Mutating a helical minibinder against a Nitrosopumilus Roadblock/LC7 protein

The starting design is a 64-residue minibinder that lays two helices across a mostly helical face of a Roadblock/LC7 family protein from Nitrosopumilus. The structures are models, and every effect on binding is a computational judgment of the predicted interface, with nothing measured.

Target: MQNLCDKILDLQHVRFAGLISDNGNLYAGGFKKNTAPMVSEKNRQMMYMRFALESSFRKDFDDSFGAFRCSTIQREKISIITINICNYILLVFTEPRIDLQTKVKEIQNIIDDDKRNFLNNLFEKNDM

Starting binder: GLTKKERNAILREIIKVLNAALIALEKGYQAAVGAGDDKSSKKFFQALQETLAAKKKMHEIMKL

Backbone model:
Amino acid sequence: MQNLCDKILDLQHVRFAGLISDNGNLYAGGFKKNTAPMVSEKNRQMMYMRFALESSFRKDFDDSFGAFRCSTIQREKISIITINICNYILLVFTEPRIDLQTKVKEIQNIIDDDKRNFLNNLFEKNDM
Amino acid sequence: GLTKKERNAILREIIKVLNAALIALEKGYQAAVGAGDDKSSKKFFQALQETLAAKKKMHEIMKL
Repeated sequence: MQNLCDKILDLQHVRFAGLISDNGNLYAGGFKKNTAPMVSEKNRQMMYMRFALESSFRKDFDDSFGAFRCSTIQREKISIITINICNYILLVFTEPRIDLQTKVKEIQNIIDDDKRNFLNNLFEKNDM
Repeated sequence: GLTKKERNAILREIIKVLNAALIALEKGYQAAVGAGDDKSSKKFFQALQETLAAKKKMHEIMKL
């Protein structure tokens, strides 16, 4: 059975798909096979913590704006998609200059299709 | 007793303090990583995790 991150990595133009825990660790996933990371392992750990912190700060406004769902960030060399799933951030890196709205919809469809297995597996591991 | 409104006002003040700590701790973490100080960077990372957990607990209490 292929996990959520592996299914997202199978999409075109995806270089990375990972689940960042609310404590700043990469819980699951990683780079697509044969993709060189652009950032050292040490700096990647800093980056994962940064996304956890940003998620924490964004949640401070949930009472006013409702739950935070999703963001897209376009950079010159890479595009970034974040999707909140329970207490995790799904972090996805894509090639630059792609249609991010369509890519988000593709990813959301995978999340919805895999929802029962993904949530059960995450909650079982997270509760251990 | 303490009303839900009064309790949550206190918790929001605590969250403000924890947010300031998170900002400062991340600066310390980034500086330690940049300096190659692995011992300090591990301690700052751990403190970030503990402070994030404390903040999460404040939000949980607000929901009671």

Binder helix 1 runs along the target's K42, M46, R50, L53 and F57. Helix 2 covers the target's M49 and L53 and makes polar contacts with its D22, N23, S56 and D60. All mutations are in the binder.

1. N19F/V33W is predicted to weaken binding greatly. F19 still touches target F57 but cannot keep the asparagine's hydrogen bond to D60. W33 retains the contacts with target K42 and M46 and adds a hydrogen bond to N43. The lost bond is a plausible cost, though either mutation could be responsible.

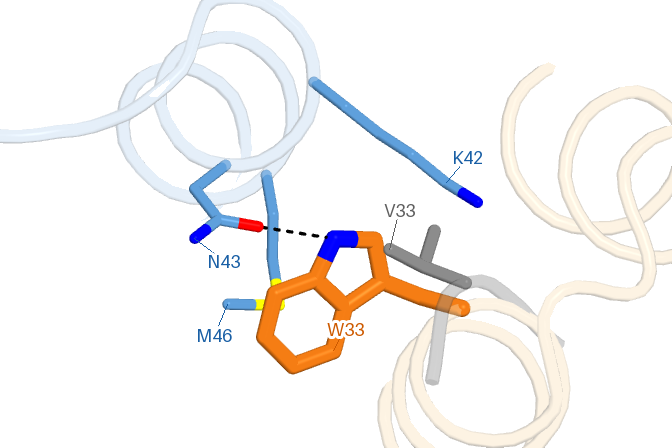
V33W beside target K42, N43 and M46, with the old side chain gray, the new one orange and target residues blue. Each close-up shows one of several predicted models, with close polar atoms joined by dashes; the text follows the consensus of the predictions, so the two can differ.

2. I15H/N19F is also predicted to be strongly deleterious. H15 hydrogen-bonds to target D60, which I15 only grazed, while F19 again gives up its bond there. Both variants containing N19F also lose the packing of binder E26 against target R50, so suspicion falls on the phenylalanine, though it is never tested alone.

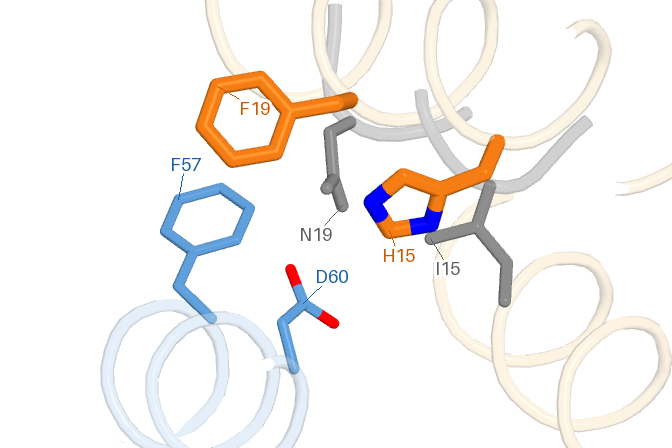
N19F and I15H near target F57 and D60.

3. With L22E/F45L, predicted binding falls sharply. The model cannot place this binder reliably, so there are no new contacts to read. Originally L22 lay against target L53 and F57, and F45 against M49. Putting a charge into that greasy patch is the likelier problem, but the smaller residue at 45 may contribute.

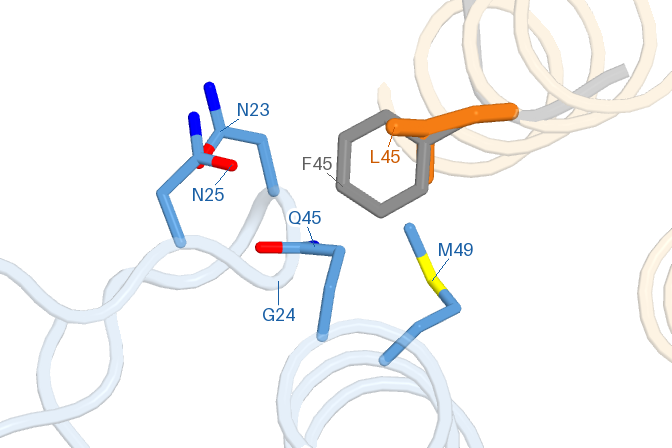
F45L with target N23, G24, N25, Q45 and M49.

4. L22I/V33H is predicted to weaken binding. I22 still meets target L53 and F57, and H33 adds a hydrogen bond to N43 while keeping K42 and M46. The contacts don't explain the decline, although isoleucine's branching near the backbone may fit less well.

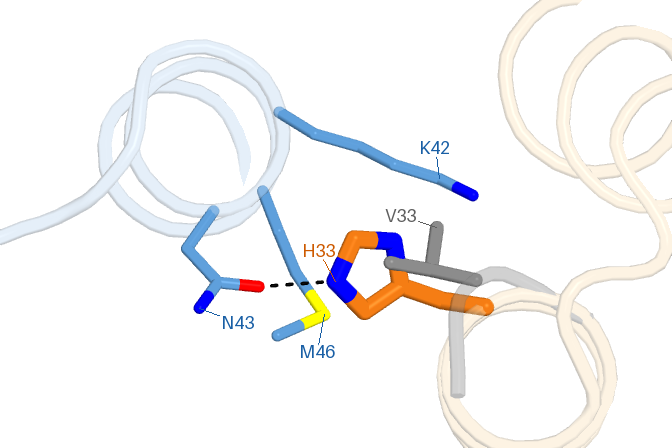
V33H next to target K42, N43 and M46.

5. The pair R12N/V33Q is predicted to be deleterious. N12 loses the arginine's faint contact with target D63. Q33 touches target K42 and M46 as valine did, but a polar amide may be a poorer partner for methionine and the lysine's hydrocarbon stem.

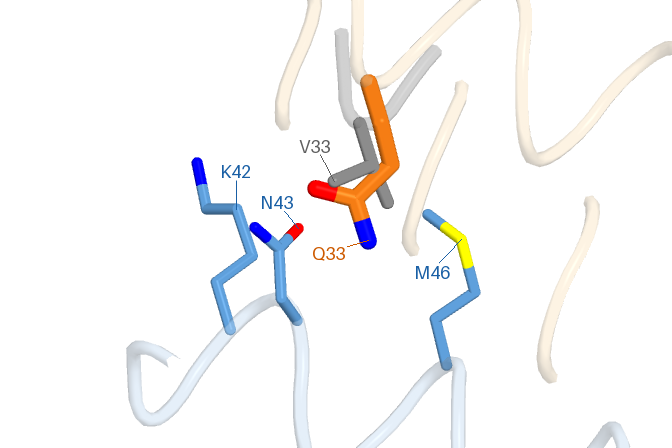
V33Q with target K42, N43 and M46.

6. E26W is predicted to strengthen binding and becomes the best design so far. The glutamate touched target R50 and L53 and formed a salt bridge with R50. Tryptophan gives up the bridge but spans M46, M49, R50 and L53. Covering both methionines with a broad ring apparently outweighs the charge pair, and the following variants all carry W26.

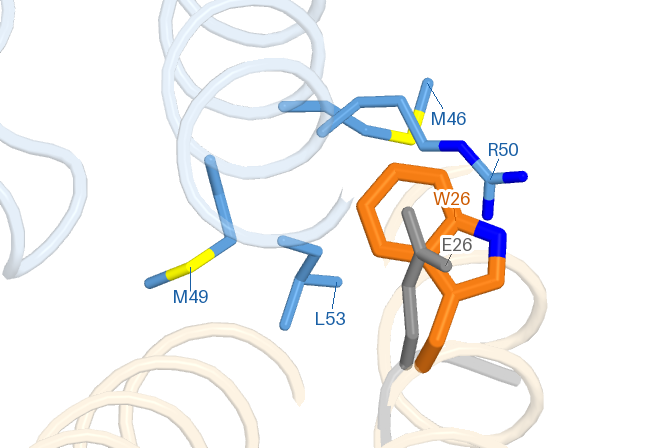
E26W among target M46, M49, R50 and L53.

7. K42Q is predicted to be neutral and is not kept. The binder's residue 42, on helix 2, makes no lasting target contact as either lysine or glutamine.

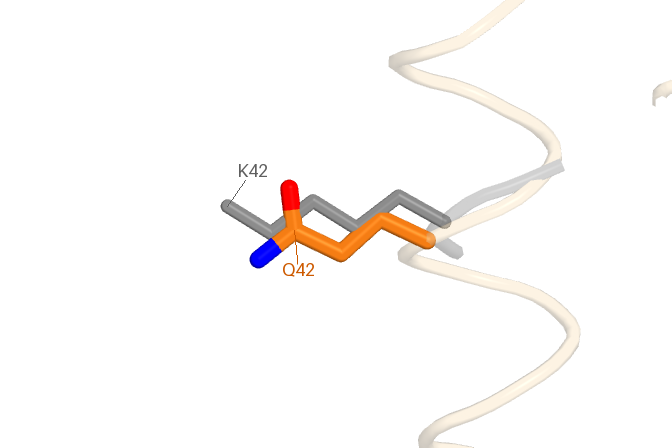
K42Q on the binder, with no target residue near enough to draw.

8. R12Q leaves predicted binding about the same and is set aside. Its glancing contact with target D63 disappears at no evident cost. That suggests V33Q was the costlier half of variant 5, although the replacement at 12 and the background differ.

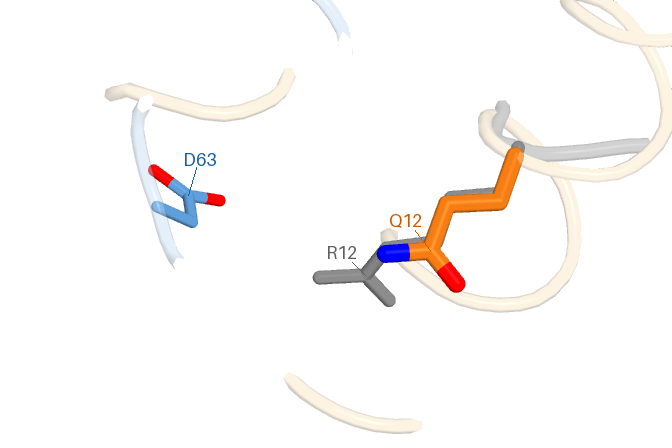
R12Q near target D63.

9. Y29S is predicted to weaken binding. In the best design so far, the tyrosine rests against target M46 and hydrogen-bonds to its backbone. Serine still touches M46 but loses that bond and offers far less surface. A new hydrogen bond from binder Q49 to target N25 evidently doesn't compensate.

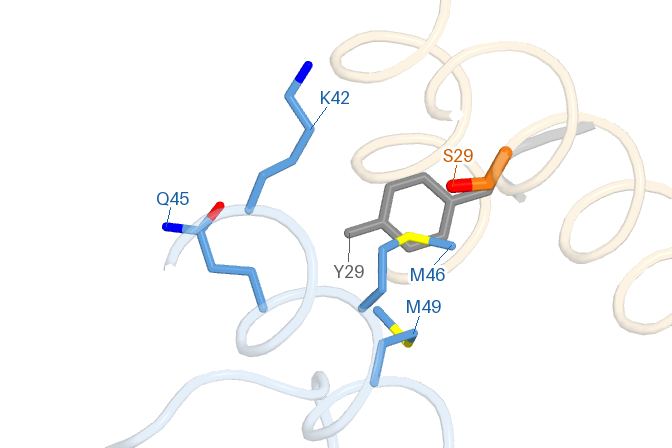
Y29S with target K42, Q45, M46 and M49.

10. For D38N the prediction is neutral, so D38 stays. Its salt bridge to target K42 becomes a hydrogen bond, suggesting that a polar partner serves about as well as a charged one at this edge.

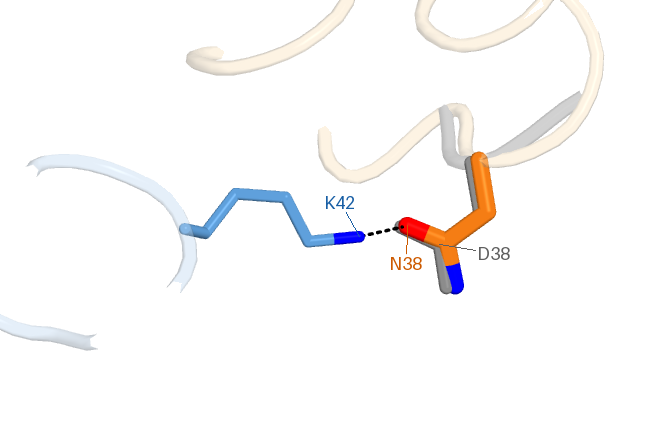
D38N beside target K42.

11. V33I/M58K is predicted to be beneficial, and both mutations join W26 in the best design so far. I33 keeps the contacts with target K42 and M46, and its extra carbon may fill the space better. Position 58 has no consistent target contact before or after. That makes I33 the more natural explanation, but the two are not tested separately.

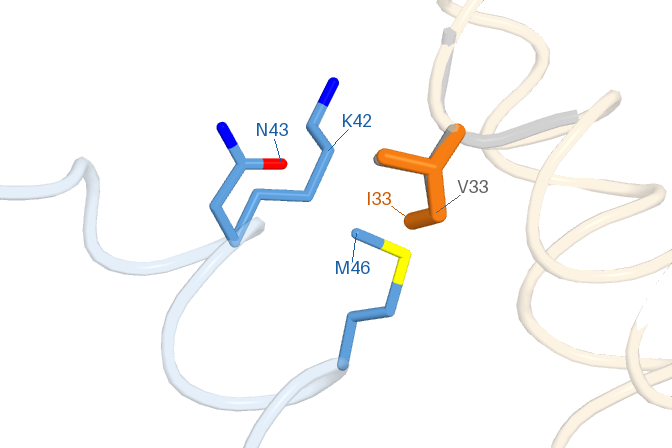
V33I against target K42, N43 and M46.

12. I15L/K55A brings a large predicted loss of binding. Position 15 only brushes target D60 either way. K55, however, hydrogen-bonded to both the side chain and backbone of target S56 and formed a salt bridge with D60, whereas alanine hardly reaches S56. Losing that network is the probable cause.

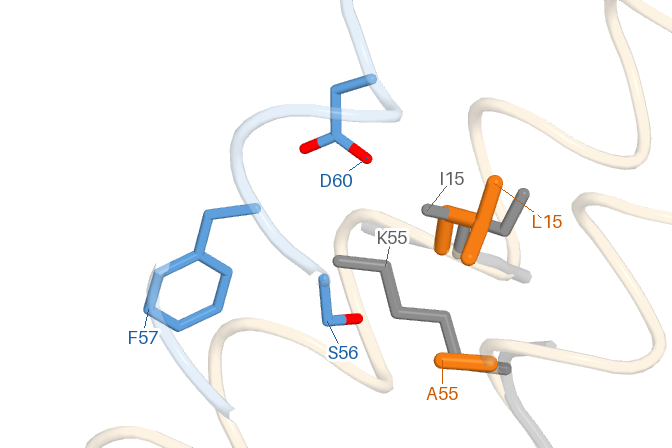
K55A and I15L near target S56, F57 and D60.

13. L52V/M62H is predicted to be highly deleterious. L52 nestled against target M49 and L53, but the shorter valine loses M49 and only skims L53 and D22. H62 turns a marginal contact with target D63 into a hydrogen bond. A gap in the hydrophobic center probably costs more than this peripheral bond returns.

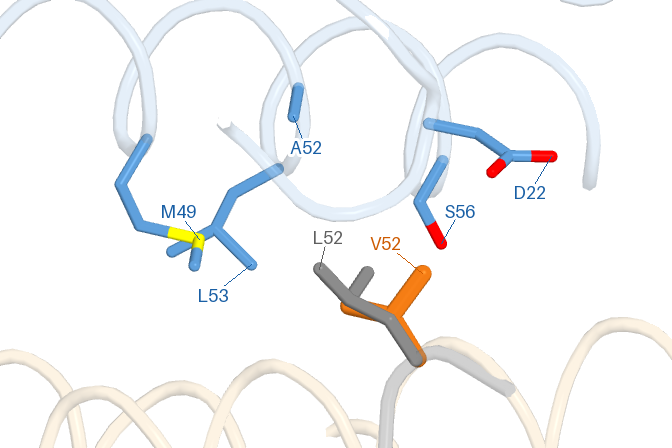
L52V with target D22, M49, A52, L53 and S56.

14. Binding is predicted to weaken with I15Y/N19R. Y15 hydrogen-bonds to target D60, and R19 keeps the F57 contact while forming a salt bridge with D60. Meanwhile binder H59 loses its own bond to D60 and engages target K59 and D62 instead. The larger side chains may crowd an already well-served aspartate.

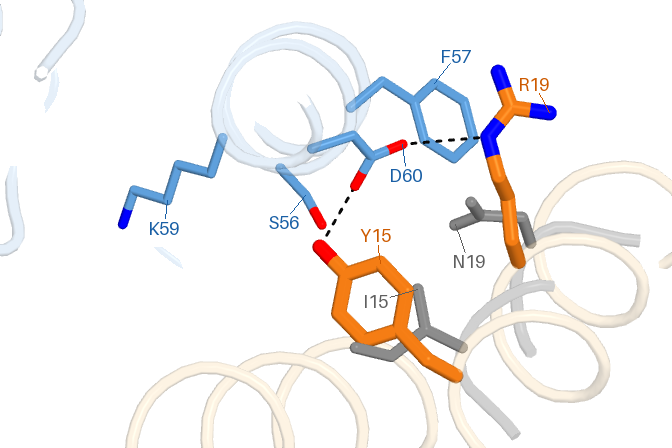
N19R and I15Y with target S56, F57, K59 and D60.

15. Q49L alone is predicted to weaken binding severely. Leucine still touches target N23 but cannot make the glutamine's hydrogen bond to that residue's backbone. The bond seems to anchor helix 2 to the loop, and extra packing from binder Y29 and L52 does not make up for it.

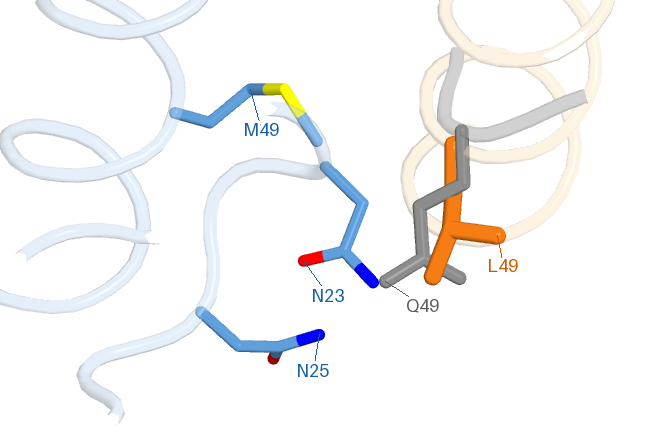
Q49L near target N23, N25 and M49.

16. L22D is predicted to be very deleterious. Aspartate remains against target L53 and F57, where its charge has only hydrophobic partners. The disturbance spreads: binder K55 loses its bond to the backbone of target S56, and both K55 and H59 lose their links to D60. This supports the reading that acidic residues suit position 22 poorly.

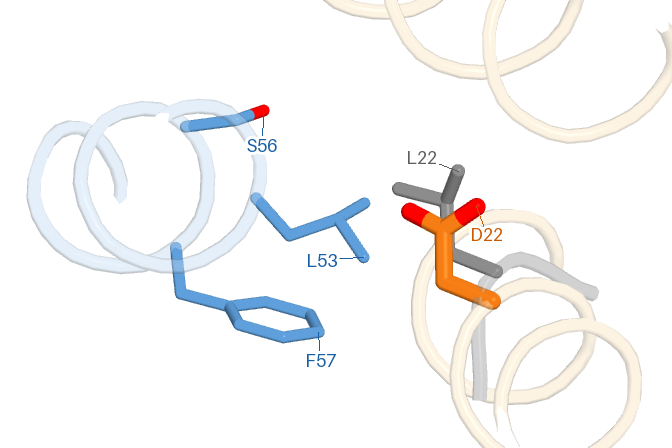
L22D facing target L53, S56 and F57.

The best design overall is variant 11, carrying E26W/V33I/M58K. It has a confidently modelled interface and is predicted to bind much better than the start.

Final binder: GLTKKERNAILREIIKVLNAALIALWKGYQAAIGAGDDKSSKKFFQALQETLAAKKKKHEIMKL

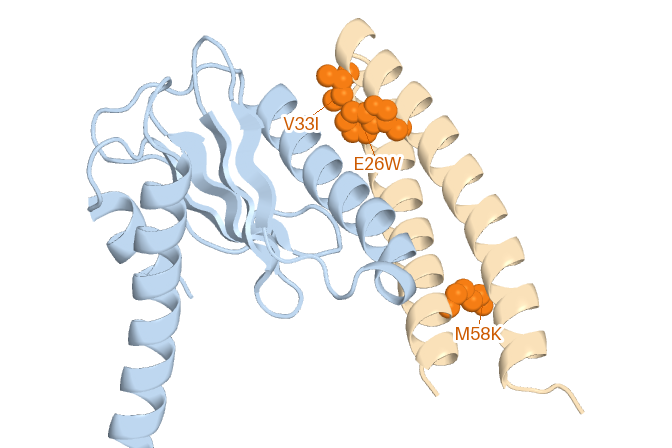
The final complex, with the target pale blue, the binder pale orange and the mutated side chains as orange spheres.

The predictions favor full hydrophobic coverage of the target's M46, M49, L53 and F57. On the binder, that means tryptophan at 26, tyrosine at 29, leucines at 22 and 52, and probably isoleucine at 33, with F45 and L48 completing the surface. Around this center they favor well-placed hydrogen-bonding groups: Q49 to the backbone of target N23, K55 to S56 and D60, and N19 and H59 to D60. Binder positions 12, 38 and 42 tolerate the polar swaps tried singly.

The predictions argue against an acid at binder position 22, a shorter side chain at 29 or 52, and a nonpolar residue at 49 or 55. More tentatively, they disfavor bulky residues at 19 and polar or oversized ones at 33. Extra bonds to the target's N43, D60 or D63 are no assurance of progress, since every variant that introduces one is predicted to bind less well.